Editing a minibinder against a Paludibacter acetyltransferase

Our target was a GCN5-related N-acetyltransferase from Paludibacter.

Target sequence: MLSFHRINNVSDLLFSNLFNLYALAFPTAERRTWAGLEYELNYEKRFFAQAILRDEKFVGLLNYWTFDRFFYIEHFAVSPTMRDQHIGTEALKMFKEQTKLPVVFEVEMPVDTTAIRRIQFYERLGFSVISHNYAQPPYEGDDFLIPMQLMCNDKHFAETHFGLIKETLYDKVYHYKEDRPLTPKEELESS

Starting minibinder: MREERLRKLKEIAEEFLEEEERDETAIKEAMIAFAMAGDNFAEAVREVLTEEEFKEFTRKMFPY

Computed backbone of the complex, before any changes:
Amino acid sequence: MLSFHRINNVSDLLFSNLFNLYALAFPTAERRTWAGLEYELNYEKRFFAQAILRDEKFVGLLNYWTFDRFFYIEHFAVSPTMRDQHIGTEALKMFKEQTKLPVVFEVEMPVDTTAIRRIQFYERLGFSVISHNYAQPPYEGDDFLIPMQLMCNDKHFAETHFGLIKETLYDKVYHYKEDRPLTPKEELESS
Amino acid sequence: MREERLRKLKEIAEEFLEEEERDETAIKEAMIAFAMAGDNFAEAVREVLTEEEFKEFTRKMFPY
């Protein structure tokens, strides 16, 4: 039986399990540091880190944000040792059933068979690629955007409200300003 | 002992990266070995691979 266990701070007994999987599953440029994740847990009231449990054992992570009009999955991974039990499919179905708003996430550009298979996995679960151009803002220490696509299980909402979704993610998740009249640092970083 | 585990991990990871088919058996055994030693597997993989190799390793290990 799958369940979600919310991790509220780094002293949770499952936090090291979650972070170990997190650090394995996501390259440094595509994730937060330990300190960054600790900050999100302590201070970001819209951010939720959660362990995925099967029969009370840690099998994955699903970290997400709650916004007024949509949910955003920031990071999702299942332990390689549990892959044959369809944990990913079950976890996403369970998550969608618990949320009453559209679910949005970023996905790698379809540049090779690996990326295409990932998109197809999500499409089988009712998610669609959103037609607008998108790029992931940098996490700490990086200065350039990473081209990506958004996917959503409510295509009409996401196509119609893409600007709202992008603005929300850039502002609340990444703290990134795309429009640049305001700071000398941002001007320097663009050179 | 750790040095031995890292050498074995490097061999396993390089073979995994070179294979077209995804055979995860040796990787899973390495994950268990590092866990039993109280050692961090993700850090160990990054010690034995370049950043570019690590990115491909994660893409291959995590299909979604």

Every structure here, and every gain, loss or tie, is a computational estimate rather than a measurement.

1. We began with E24D on the binder, and predicted affinity increased relative to the starting design. This loop residue formed a salt bridge with the target's R83, both as glutamate and as aspartate. Aspartate carries the same charge on a shorter, less flexible side chain, which may have made the pairing cheaper, though the contacts alone did not explain the gain. This design became the current lead.

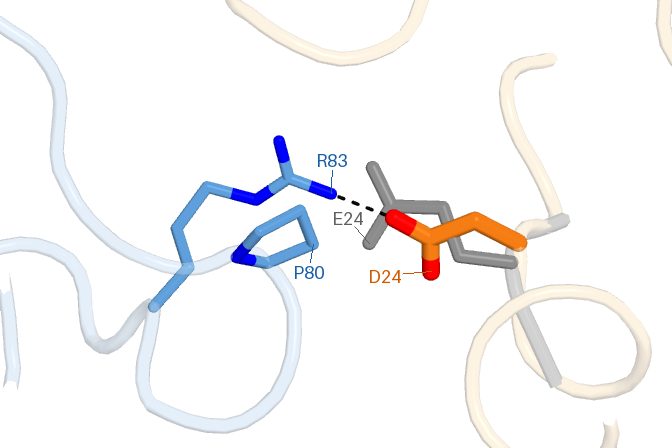
E24D beside target P80 and R83, with the old side chain in gray, the new one in orange and the target's residues in blue. Throughout, dashed lines are the polar contacts of just the one model drawn; the text goes by what most predictions agree on, which may be fewer bonds.

2. With R46H, the modelled interaction was reinforced. The arginine, in the binder's third helix, had hydrogen-bonded to target T28 and to the backbone of A23 and F26, but it also sat near the target's positively charged R31. Histidine, smaller and mostly neutral, only grazed A23 and T28. Relief from charge repulsion plausibly outweighed the lost hydrogen bonds. The current lead now carried E24D+R46H.

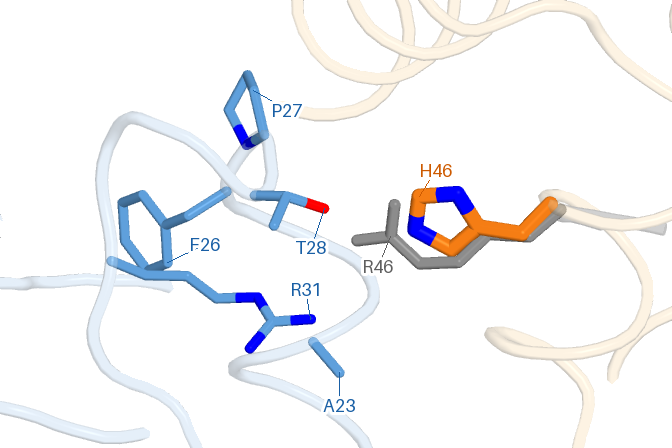
R46H with target A23, F26, P27, T28 and R31.

3. P63S greatly weakened predicted binding. The proline, in the binder's C-terminal loop, had rested against target R83, whereas serine just brushed T114 and R118. Next door, binder Y64 left target F76 and V78 for R118, and binder K28 lost contact with target P80. Proline restricts the backbone, so it probably held the tail in a shape that seated Y64. We kept it.

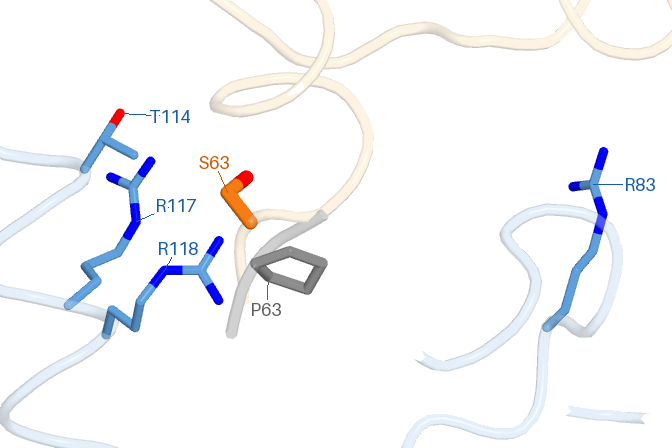
P63S with target R83, T114, R117 and R118.

4. For F62Y in the binder, the computed verdict was much worse. In that same tail, the phenylalanine had nestled among target L21, L24, A25, A77 and P80, while its backbone hydrogen-bonded to R118. With tyrosine, no reliable bound structure emerged. Such a nonpolar site likely offered neither room nor a partner for the added hydroxyl, and F62 stayed.

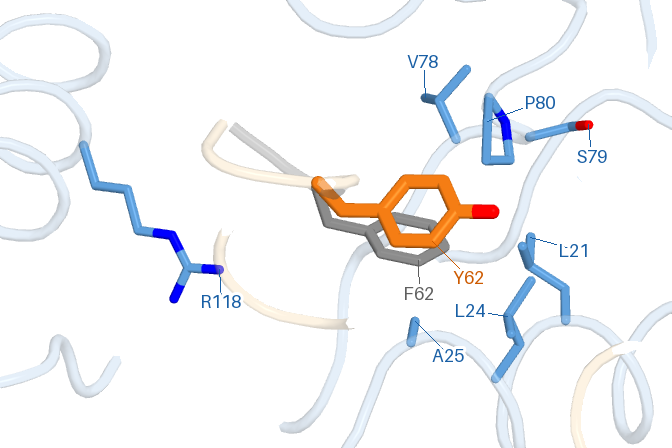
F62Y laid onto the earlier design's pose, with target L21, L24, A25, P80 and R118.

5. According to the calculations, R22E appeared to be neutral. This binder loop arginine had leaned on target R83, positive charge beside positive charge. Glutamate replaced that contact with a salt bridge to target R117. You might expect that to help, and the contacts did not reveal why it made so little difference. The current lead was unchanged.

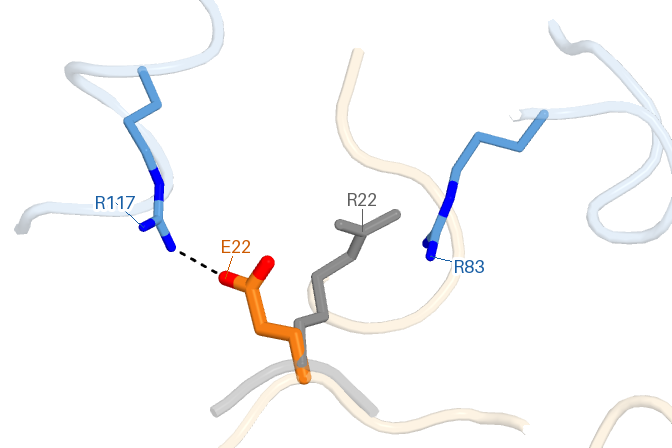
R22E with target R83 and R117.

6. Next came F54Y on the binder, and predicted affinity decreased relative to the current lead. The phenylalanine, in the fourth helix, had lain against target L24 and P27. Tyrosine stayed on P27 and hydrogen-bonded to the backbone of A23 and L24, while binder T58 picked up a contact with P27. Perhaps fitting the longer side chain cost more than those bonds returned. The edit was dropped.

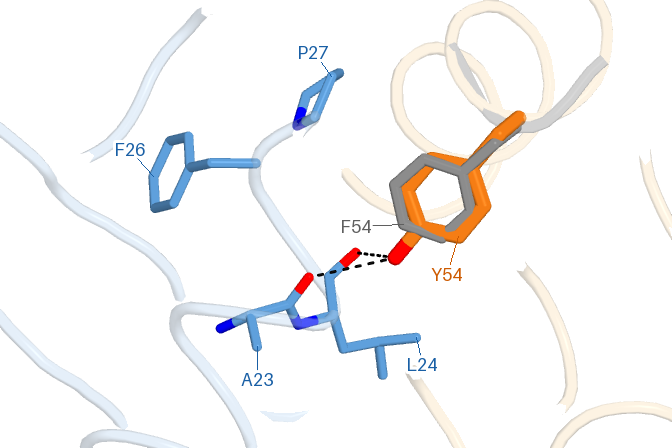
F54Y with target A23, L24, F26 and P27.

7. Due to A42Y, the predicted interaction was badly undermined. The alanine, in the binder's third helix, had sat against A23 and L24 of a target helix. The tyrosine design could not be placed on the target with any certainty. A methyl group lets two helices approach closely, and a large ring probably pushed them apart. We stayed with alanine.

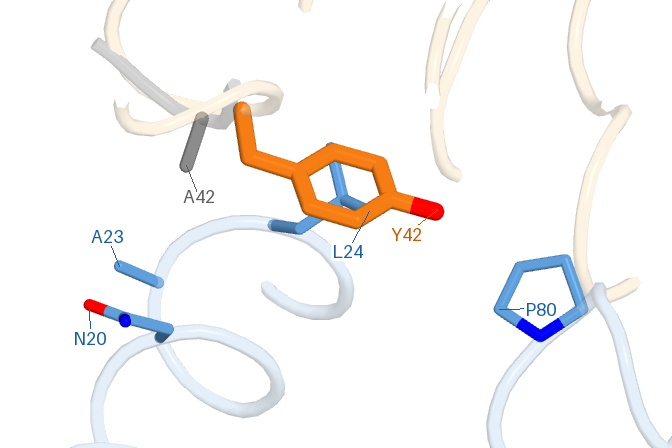
A42Y laid onto the earlier design's pose, with target N20, A23, L24 and P80.

8. T58E sharply weakened modelled binding. From the binder's fourth helix, the threonine had touched target A25, and glutamate left us without a trustworthy complex. A compact, partly nonpolar side chain suits an alanine neighbor. A longer, charged one may have been crowded, or stripped of water with no opposite charge to compensate. T58 remained.

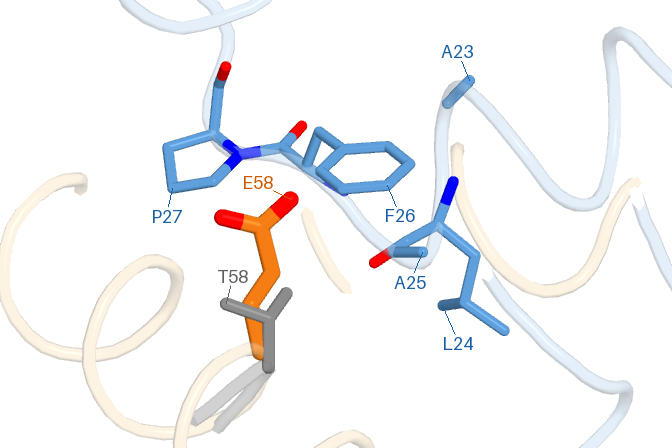
T58E laid onto the earlier design's pose, with target residues A23 through P27.

9. For D24T in the binder, the predicted verdict was steady. The aspartate's salt bridge with target R83 disappeared, and the uncharged threonine found no lasting contact. In this background, then, the bridge seemed dispensable, perhaps because water competes well for charges on a loop. With nothing gained, the current lead kept D24.

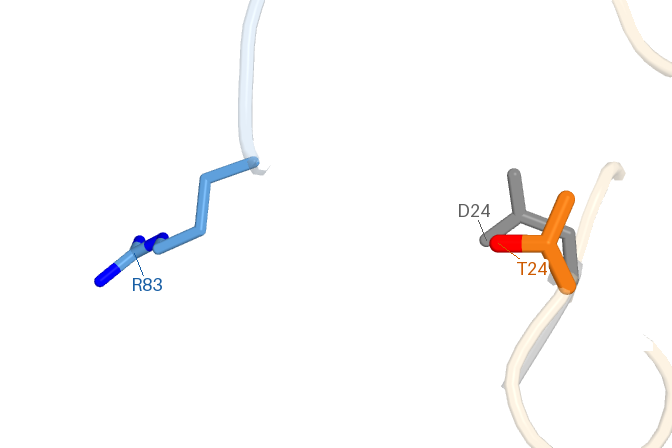
D24T with target R83.

10. In the calculations, H46F appeared to compromise binding severely. The binder's histidine had made only glancing contact with target A23 and T28, yet phenylalanine produced no convincing bound arrangement. Those light contacts hardly explained so large a loss. Both arginine and histidine can hydrogen-bond, so a purely nonpolar ring may have been a poor match for the polar groups here. H46 was retained.

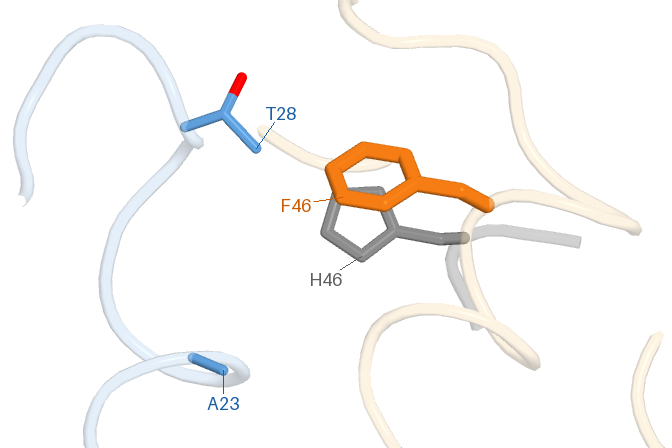
H46F with target A23 and T28.

11. With F54H on the binder, predicted affinity increased relative to the current lead. Histidine gave up the phenylalanine's packing against target L24 and P27 and hydrogen-bonded to the backbone of A23 and L24. Binder V45 and F57 now reached target L24, and binder A42 reached N20. Remember that tyrosine had bonded to the same backbone and fared worse, so the bonds alone were not the explanation. The smaller ring probably made them while letting its neighbors close in. The current lead became E24D+R46H+F54H.

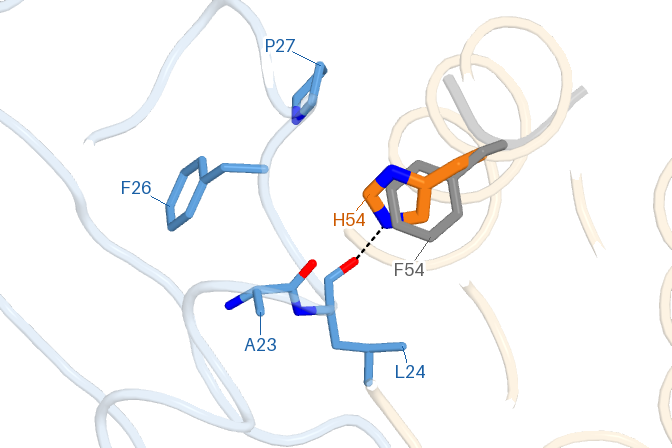
F54H with target A23, L24, F26 and P27.

12. With M61D, the computed interaction was heavily undermined. This methionine, at the end of the binder's fourth helix, had covered target P80 and hydrogen-bonded to R83 through its backbone. The aspartate design had no dependable binding mode. An acid near an arginine sounds attractive, but the side chain's job here seemed to be nonpolar contact with proline, which aspartate does poorly. We kept M61.

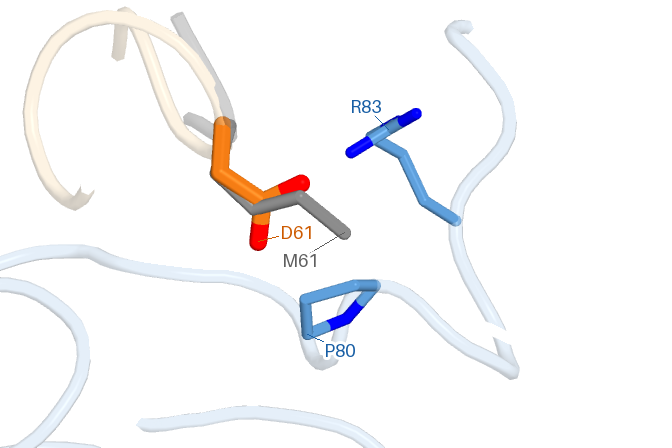
M61D laid onto the earlier design's pose, with target P80 and R83.

13. F41H weakened predicted binding by a wide margin. The phenylalanine, in the binder's third helix, had pressed against target L24, and with histidine the complex could not be modelled reliably. The substitution that had helped at binder position 54 did not transfer. Here the ring's only target contact had been a leucine, which presumably favored a large hydrophobic partner. F41 stayed.

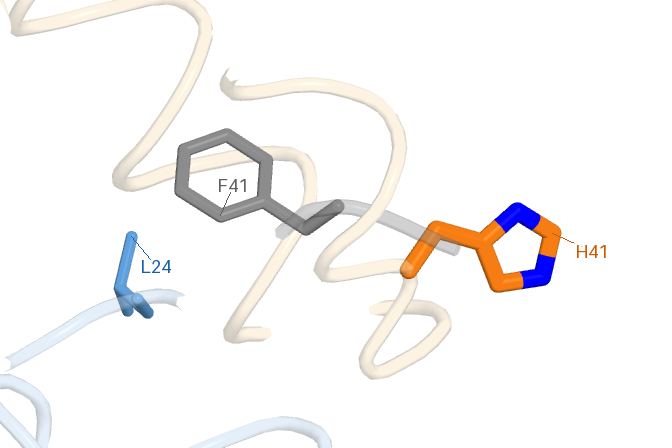
F41H with target L24.

14. For Y64E in the binder, the computed verdict was far worse. The terminal tyrosine had lodged among target F76, V78, G88, F121 and Y122, and hydrogen-bonded to the backbone of G88. Glutamate yielded no credible pose. Losing the ring and offering a charge to this largely aromatic, nonpolar site probably removed an anchor. The current lead kept its tyrosine.

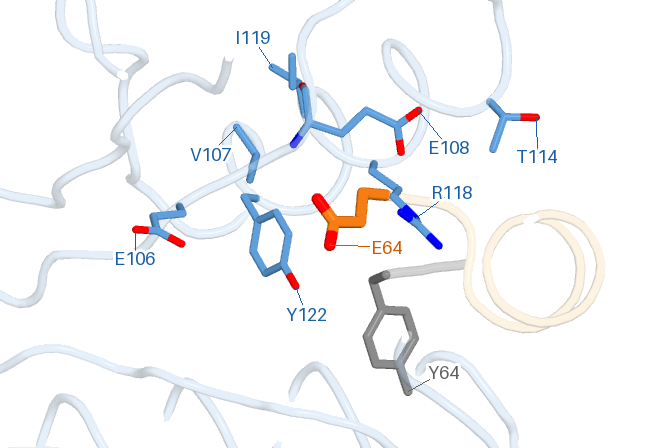
Y64E laid onto the earlier design's pose, with target residues including E106, E108, R118 and Y122.

15. By the calculations, E51D appeared to be neutral. The glutamate, in the binder's fourth helix, had hydrogen-bonded to target T28, which the shorter aspartate scarcely reached. Binder T58 also lost its contact with target P27. The tie suggested that neither contact contributed much, and we left E51 in place.

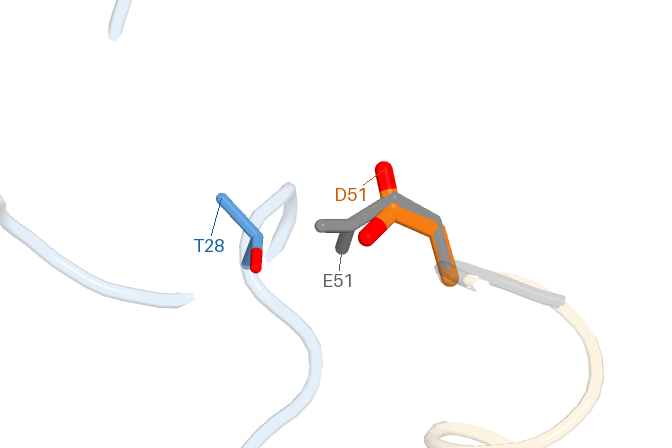
E51D with target T28.

16. We returned to D24T on the binder, now alongside H54, and predicted affinity decreased relative to the current lead. Again threonine lost the salt bridge to target R83 and made no persistent contact. This time binder M61 also lost its backbone hydrogen bond to R83, and binder T58 came off P27. The aspartate may have helped position R83 in this background, although the earlier tie argued for caution. D24 remained.

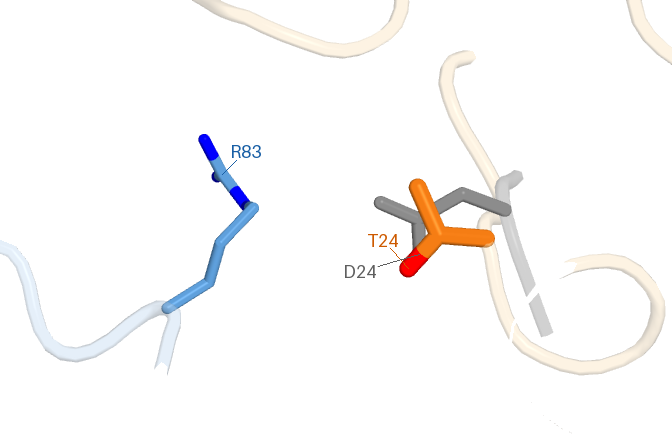
D24T with target R83.

17. Due to A42M, the modelled interaction was severely undermined. The binder's alanine was by now tucked against target N20 and L24, and methionine gave no well-defined complex. Methionine is flexible and nonpolar, yet it fared poorly just as tyrosine had, which pointed to size as the likely problem. The edit was not carried forward.

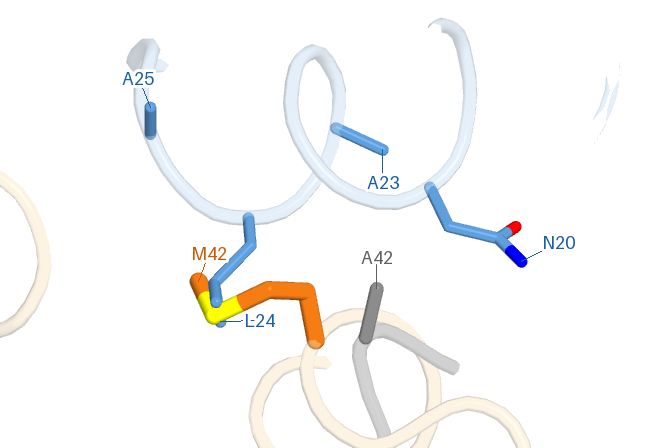
A42M laid onto the earlier design's pose, with target N20, A23, L24 and A25.

The best design overall was E24D+R46H+F54H. Its predicted binding was far better than that of the starting minibinder, and its interface was modelled with confidence.

Final sequence: MREERLRKLKEIAEEFLEEEERDDTAIKEAMIAFAMAGDNFAEAVHEVLTEEEHKEFTRKMFPY

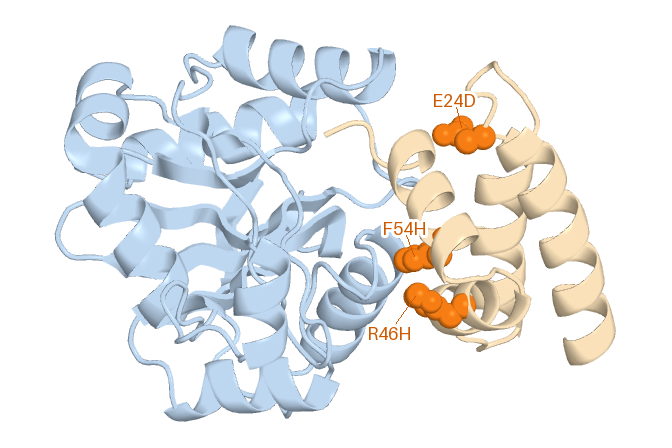
The whole final complex, with the target in pale blue, the binder in pale orange and the side chains that differ from the start as orange spheres.

So what did this target want from a binder? First, the predictions favored nonpolar cover around its L24 and P80. Binder F41, V45 and F57 gathered on L24, binder M31 and M61 met P80, and F62 touched both. They also favored the intact tail, with proline at 63 and tyrosine at 64 reaching the target's aromatic residues. Added polarity at binder position 41, 61, 62 or 64 was very costly in the models, as was replacing the proline with serine.

Second, they favored compact side chains against the target's stretch from N20 to T28: alanine at binder position 42, threonine at 58, and histidines at 46 and 54 that could hydrogen-bond to the target's backbone. The things to avoid were bulk at 42, glutamate at 58, tyrosine at 54 and phenylalanine at 46.

Finally, charge mattered selectively. The predictions favored aspartate at binder position 24, facing target R83, and histidine over arginine near target R31, while the edits at binder positions 22 and 51 made little difference. Above all, they favored a close fit, and an extra salt bridge or hydrogen bond did not by itself improve predicted binding.